Designing a minibinder against a Leuconostoc acylphosphatase

Let us begin with a tryptophan. It sat beside an arginine on a helix of our target, the acylphosphatase from Leuconostoc, and the surrounding loops made up the rest of the site. Every complex here was a computed model, and every outcome a prediction rather than a measurement.

This was the target: MKAIEVDVFGLVQGVGFRWFAQRTAQQHNIVGWVSNQTDGSVKIHAQGSQSDLIDFLSVLEKGPGFYSRVDKVITTNIPLFETNDFAIRG

And this was the starting minibinder, 88 residues long: SKLKELIELIRELLKAIREGRSKKEKKKIARKMRKVAEALKDKKLIKWIYDVVKDLDKDNLDTAEDIAGATKSRVMGKEKELEELENQ

The two are predicted to dock like this:
């Protein structure tokens, strides 16, 4: 099990990116949350196996394809956390 | 056009969410969106708008907002595709 903080930059707010992230997380057994940030970025906390996290990030980088564009993704290791779902927080 | 009508209804819903308008008012807008989507016969739009209504009912406003945003993006994409075909 590994946990990461992901910061996603681009045309990623108002395009269903958080909902896309939630569906993708459910498909890859990822727990955590996703939130819009005031600077226009999207922040994610994601926890799962290393292989599931790699797959999750790969899908996110493609974006939902509805006038979205992922320009940059920054990943930072964080401590493991306790949750059983993947929530849209804001 | 029906696509443009749907885009404007989605914008109205997003504004209603931001302004904290009542659940009844937000659902009324979403029902209008569904009627337009039904007239367009787009199964995916109909499903997504149904999900928006479900999340509005639960006061799950962040999820409803994001699904509405996804719906707007899809409709805008379809409008652009139609415009490109008409210019060929």
């Amino acid at each position: 099990m590994k946990a990461i903080e992901v910061d996603v930059f681009g045309l990623v707010q108002g395009v269903g990116f958080r909902w896309f992230a939630q569906r993708t997380a459910q498909q890859h057994n990822i727990v955590g949350w996703v939130s819009n940030q005031t600077d226009g970025s999207v922040k994610i906390h994601a926890q799962g196996s290393q292989s599931d996290l790699i797959d999750f990030l790969s899908v996110l980088e493609k974006g939902p394809g509805f006038y979205s564009r992922v320009d940059k993704v920054i990943t930072t290791n964080i401590p493991l956390f306790e949750t059983n779902d993947f929530a849209i927080r804001g | 056009s029906k696509l443009k009508e749907l885009i404007e209804l989605i914008r109205e819903l997003l504004k209603a969410i931001r302004e904290g308008r009542s659940k009844k008012e937000k659902k009324k807008i979403a029902r209008k969106m569904r009627k337009v989507a039904e007239a367009l016969k787009d199964k995916k739009l109909i499903k997504w708008i149904y999900d928006v209504v479900k999340d509005l009912d639960k006061d799950n406003l962040d999820t409803a907002e994001d699904i509405a945003g996804a719906t707007k993006s899809r409709v805008m994409g379809k409008e652009k595709e139609l415009e490109e075909l008409e210019n060929q």

The binder presented mainly its fourth helix. Its I67 and A70, with W48 from the third helix, lay against that tryptophan, W19, while its E65 and D66 paired with the target's R18. Each candidate was built on the best design so far, the parent sequence.

We start with R74M, at a fourth-helix arginine that had no steady target contact. What happened to predicted binding was that it fell sharply, leaving no reliable docked arrangement. The contacts did not explain this loss.

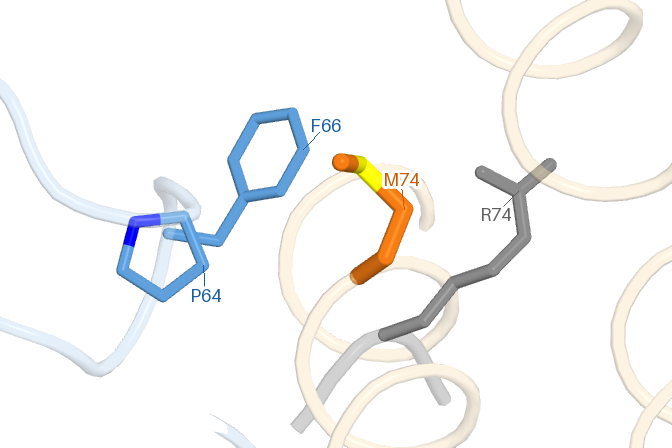
R74M near target P64 and F66, with the old side chain gray, the new one orange and target residues blue. These views use one predicted model apiece and draw its polar contacts as dashes; a bond that most other predictions lack is treated as absent in the text.

D66N changed an aspartate that rested against target G16, R18 and W19, formed a salt bridge with R18 and hydrogen-bonded to the backbone of F17, R18 and W19. For D66N, modelled binding was far lower, and the binder could not be placed with confidence. Asparagine has a similar shape but no charge, which suggested that this pocket needed the carboxylate.

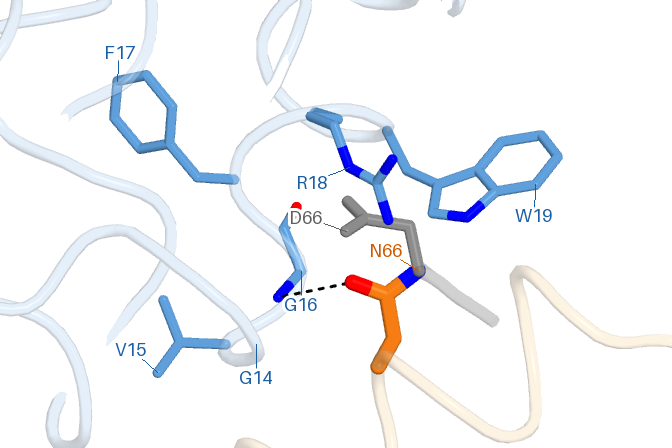
D66N beside target residues G14 through W19.

G69Y put a ring on the fourth helix, where glycine only grazed target G14, V15 and G16. The predicted binding outlook was positive, and this became the parent sequence. The tyrosine lay against G14 and V15, probably covering backbone that glycine had left exposed, although binder D62 stopped packing against target G90.

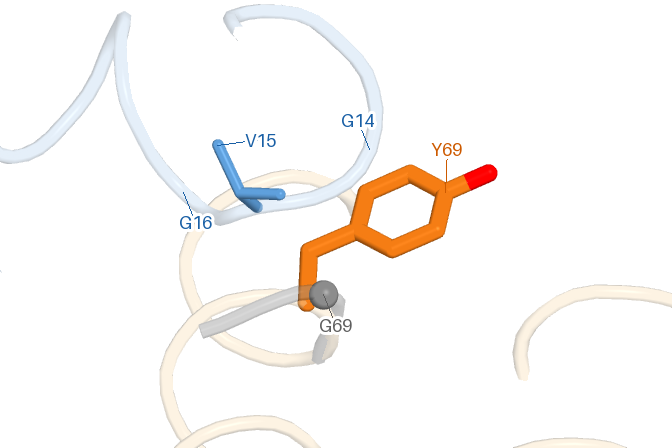
G69Y beside target G14, V15 and G16.

D62Q/G77L changed both ends of that helix. Binder D62 touched target R89 and hydrogen-bonded to the G90 backbone, while G77 brushed target F66 and Y67. Judged against the parent sequence, this candidate's computed hold was much looser. Q62 hydrogen-bonded to R18 and touched G90, and L77 met F66, but those contacts did not explain the drop, and neither mutation could be blamed alone.

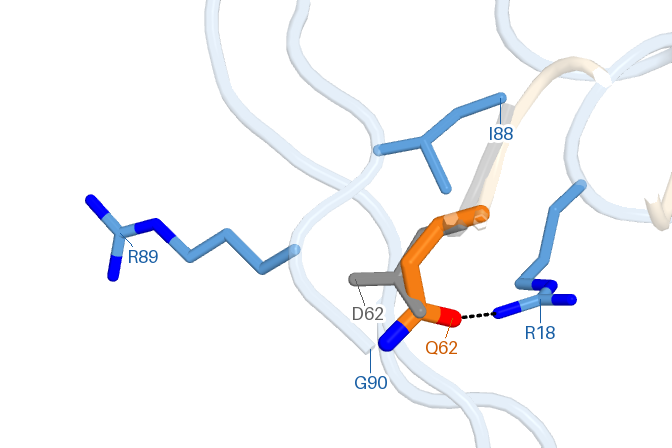
D62Q with target R18, I88, R89 and G90.

D55E/G77Q changed the same glycine, along with a third-helix aspartate that had no lasting target contact. Versus the parent sequence, it was predicted to bind better, and both mutations were carried forward. Q77 settled against target F66, binder D62 regained its packing with target G90, and E55 remained unengaged. Reaching F66 may have helped, though the two mutations were not tested apart.

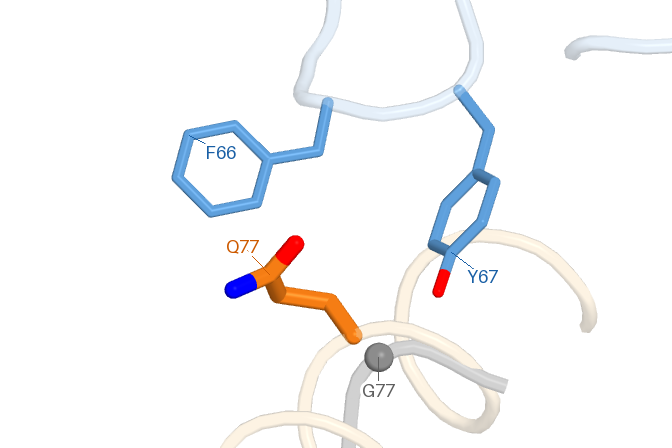
G77Q with target F66 and Y67.

W48F/D62F replaced residues touching target W19 and G90, respectively. What happened to expected binding was that it dropped steeply. F48 still met W19, and F62 lay against target R89 and G90. The smaller ring at 48 might have fitted less snugly, but either mutation could have been responsible.

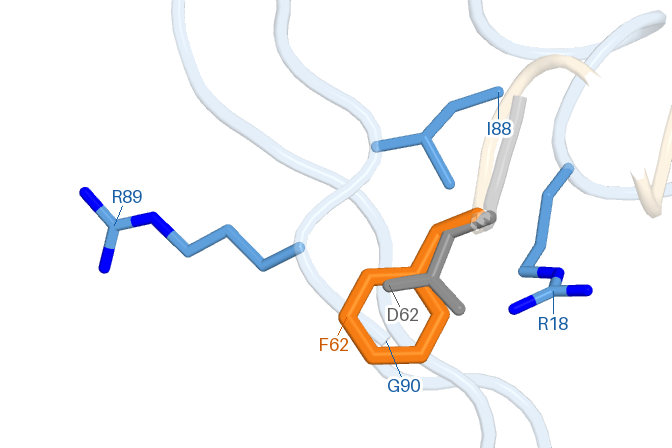
D62F with target R18, I88, R89 and G90.

E65D shortened the glutamate that formed a salt bridge with target R18. For this candidate, predicted binding was much lower, and no dependable complex emerged. Because the charge was unchanged, the likely problem was the reach or angle of the shorter side chain.

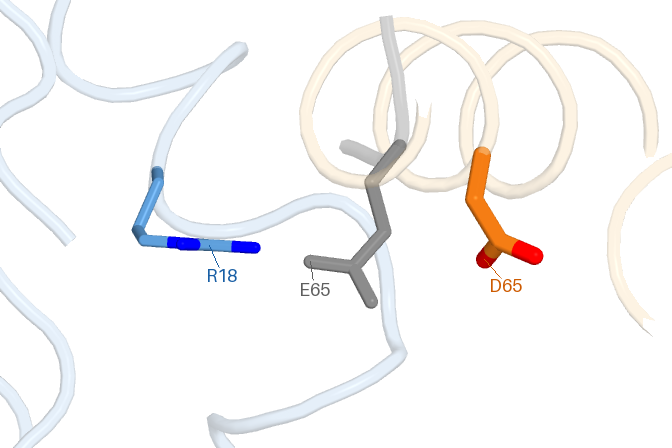
E65D beside target R18.

Y69K exchanged the tyrosine lying on target G14 and V15 for lysine. The computed binding outlook was strongly negative, and the binder's position became uncertain. A flexible, positively charged chain was probably a poor substitute for a flat ring against this loop.

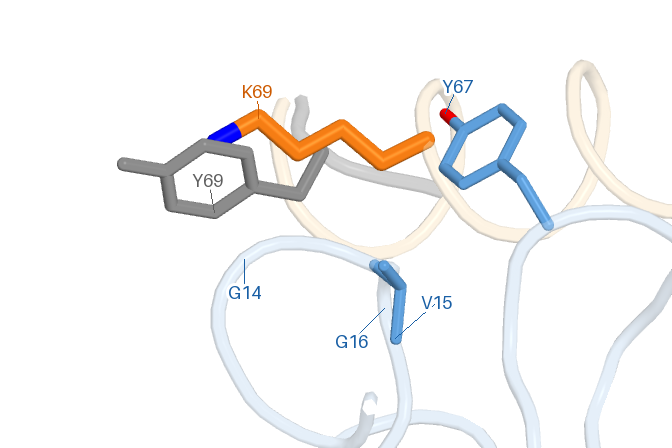
Y69K with target G14, V15, G16 and Y67.

E65K/D66S replaced both acids paired with target R18, including the one bonded to the backbone of F17 through W19. Judged against the parent sequence, its modelled hold was far looser, with no convincing way to dock. Losing both negative charges and putting lysine near arginine plausibly caused this, in keeping with the single mutations at these positions.

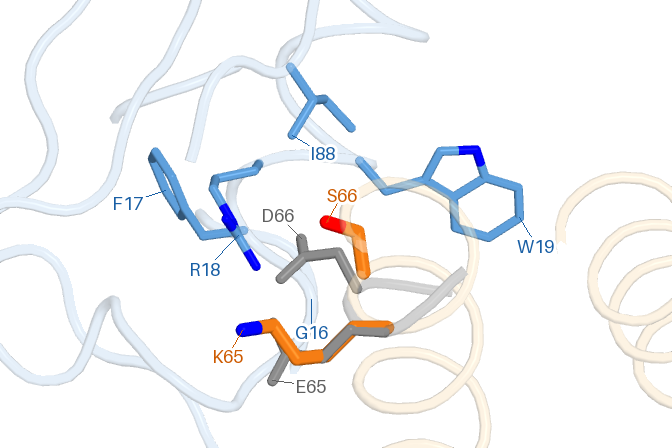
E65K/D66S laid onto the earlier design's pose, with target G16, F17, R18, W19 and I88.

Q77R changed the glutamine resting on target F66. Versus the parent sequence, it was predicted to bind about equally well, so glutamine stayed. Arginine also rested on F66, suggesting that either side chain's hydrocarbon stem could supply that contact.

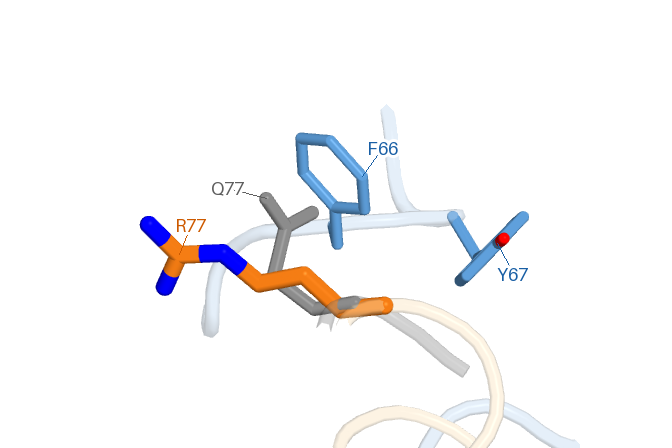
Q77R with target F66 and Y67.

D62R reversed the charge of the residue touching target G90, at the end of the target chain. What happened to computed binding was that it went far down. R62 contacted target R89 and G90 and hydrogen-bonded to the R89 backbone, but repulsion from target R18 and R89 may have outweighed those contacts.

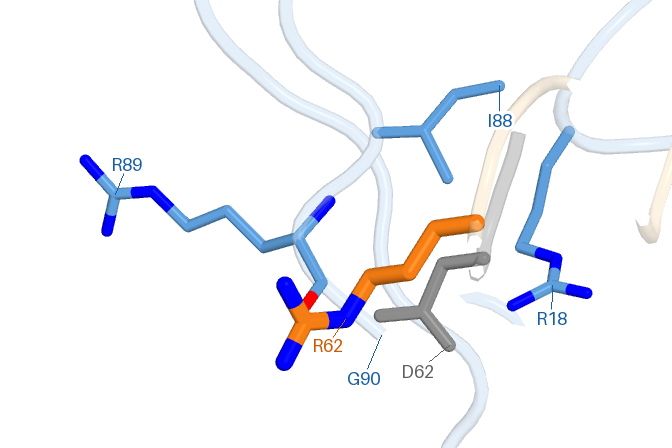
D62R with target R18, I88, R89 and G90.

D51E lengthened a third-helix aspartate that only just reached target W19. For D51E, predicted binding was essentially steady, and the parent sequence was kept. The glutamate made no consistent target contact, so the original glancing touch probably mattered little.

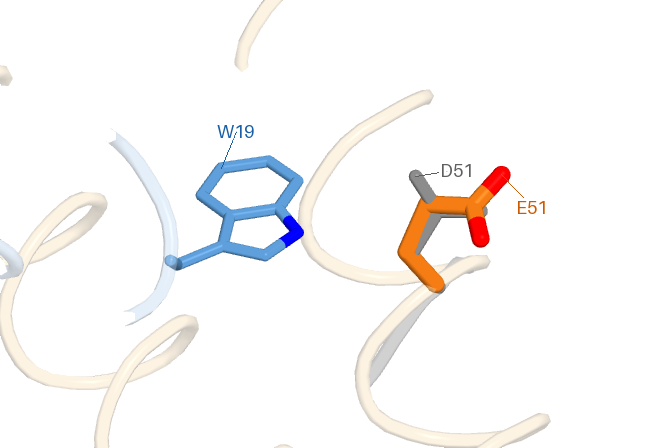
D51E near target W19.

I67R put arginine in place of an isoleucine nestled against target W19. The modelled binding outlook was very negative, and no trustworthy pose was found. A long, charged side chain presumably disrupted the nonpolar surface that received the tryptophan.

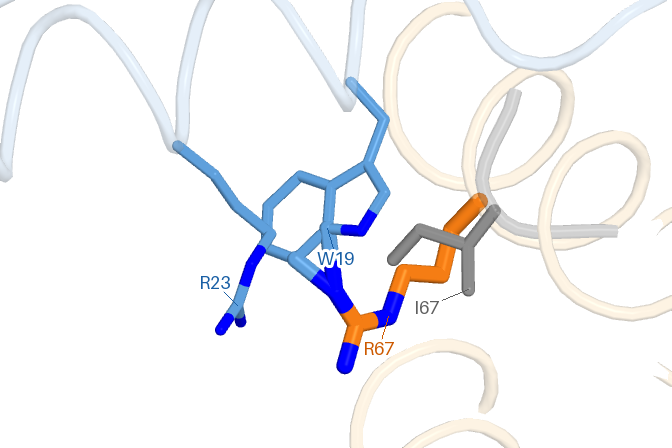
I67R with target W19 and R23.

I67L/M76E changed that isoleucine again, together with a fourth-helix methionine that leaned on target Y67 and made a backbone hydrogen bond to it. Judged against the parent sequence, the expected hold was much looser. L67 still touched W19, but E76 had no stable target contact, and binder D62 lost its packing against target G90. This pointed toward the charge at 76, without clearing the leucine.

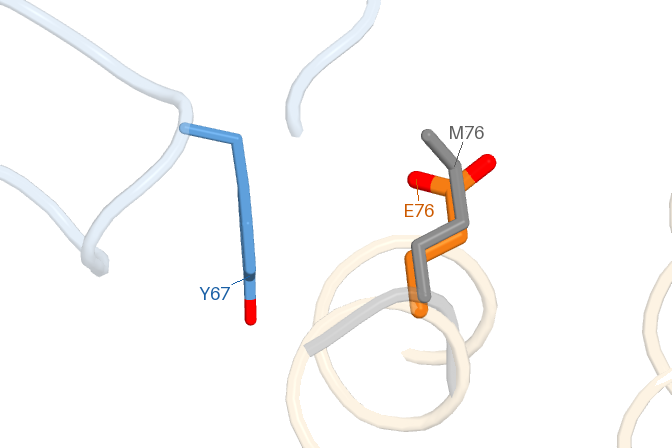
M76E beside target Y67.

Y69G/Q77G restored two original glycines, removing the side chains that lay on target G14 and V15 and on F66. Versus the parent sequence, it was predicted to bind worse. The glycines merely skimmed their target loops, and binder M76 lost its backbone hydrogen bond to target Y67. The two side chains apparently supplied useful packing, though their shares could not be separated here.

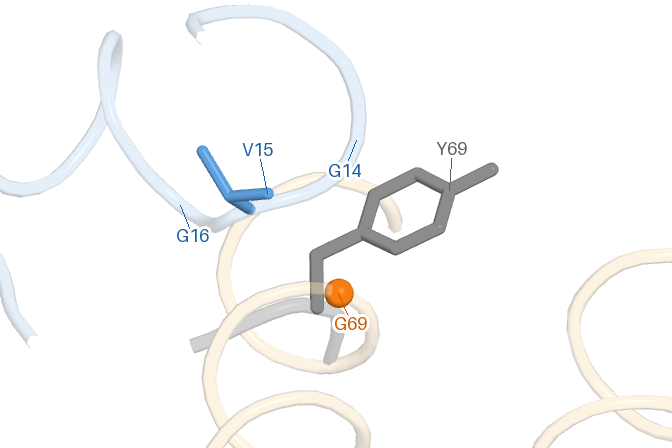
Y69G with target G14, V15 and G16.

D62Y placed tyrosine where aspartate touched target G90. The predicted binding outlook was positive, and the mutation was kept. Y62 spread across target I88, R89 and G90, probably offering the tail a broad surface without positive charge. Phenylalanine had been tried here only alongside W48F, so the importance of the hydroxyl remained open.

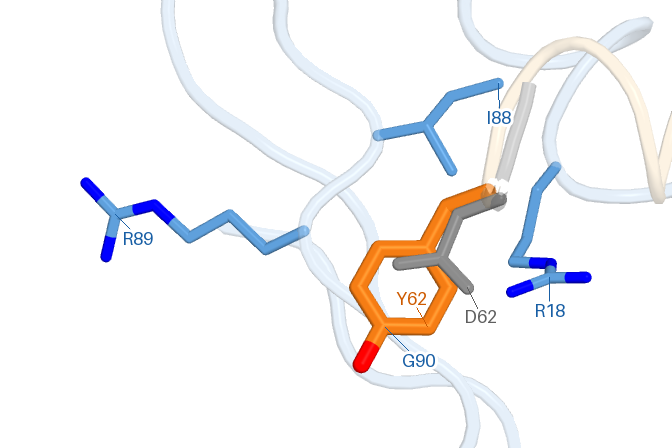
D62Y with target R18, I88, R89 and G90.

That candidate was the best overall. It carried D55E/D62Y/G69Y/G77Q and was predicted to bind far better than the starting design. In its confidently modelled interface, binder S73 also met target Y67, and binder K80 met target F66.

This was its sequence: SKLKELIELIRELLKAIREGRSKKEKKKIARKMRKVAEALKDKKLIKWIYDVVKELDKDNLYTAEDIAYATKSRVMQKEKELEELENQ

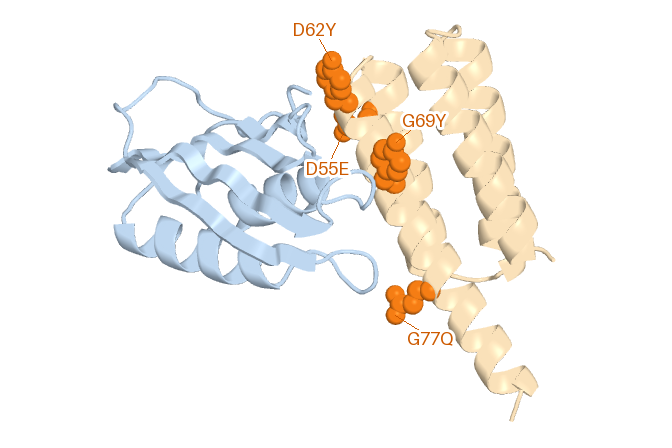
The whole final complex, with the target pale blue, the binder pale orange and side chains that differ from the start as orange spheres.

So what did this target want from a binder? The predictions favored a helix with two precisely placed acids: glutamate at 65 to reach target R18, and aspartate at 66 to engage both R18 and the backbone around it. Around target W19, they favored retaining the binder's nonpolar W48, I67 and A70, although A70 was never varied.

Beyond that core, they favored tyrosine at 62 against the target's tail, tyrosine at 69 over target G14 and V15, and, less certainly, methionine at 76 against target Y67 and glutamine or arginine at 77 against target F66. They argued against shortening E65, neutralizing D66, or putting positive charge at binder positions 62, 67 or 69. They also favored keeping binder R74, a reminder that a residue without steady target contact could still matter.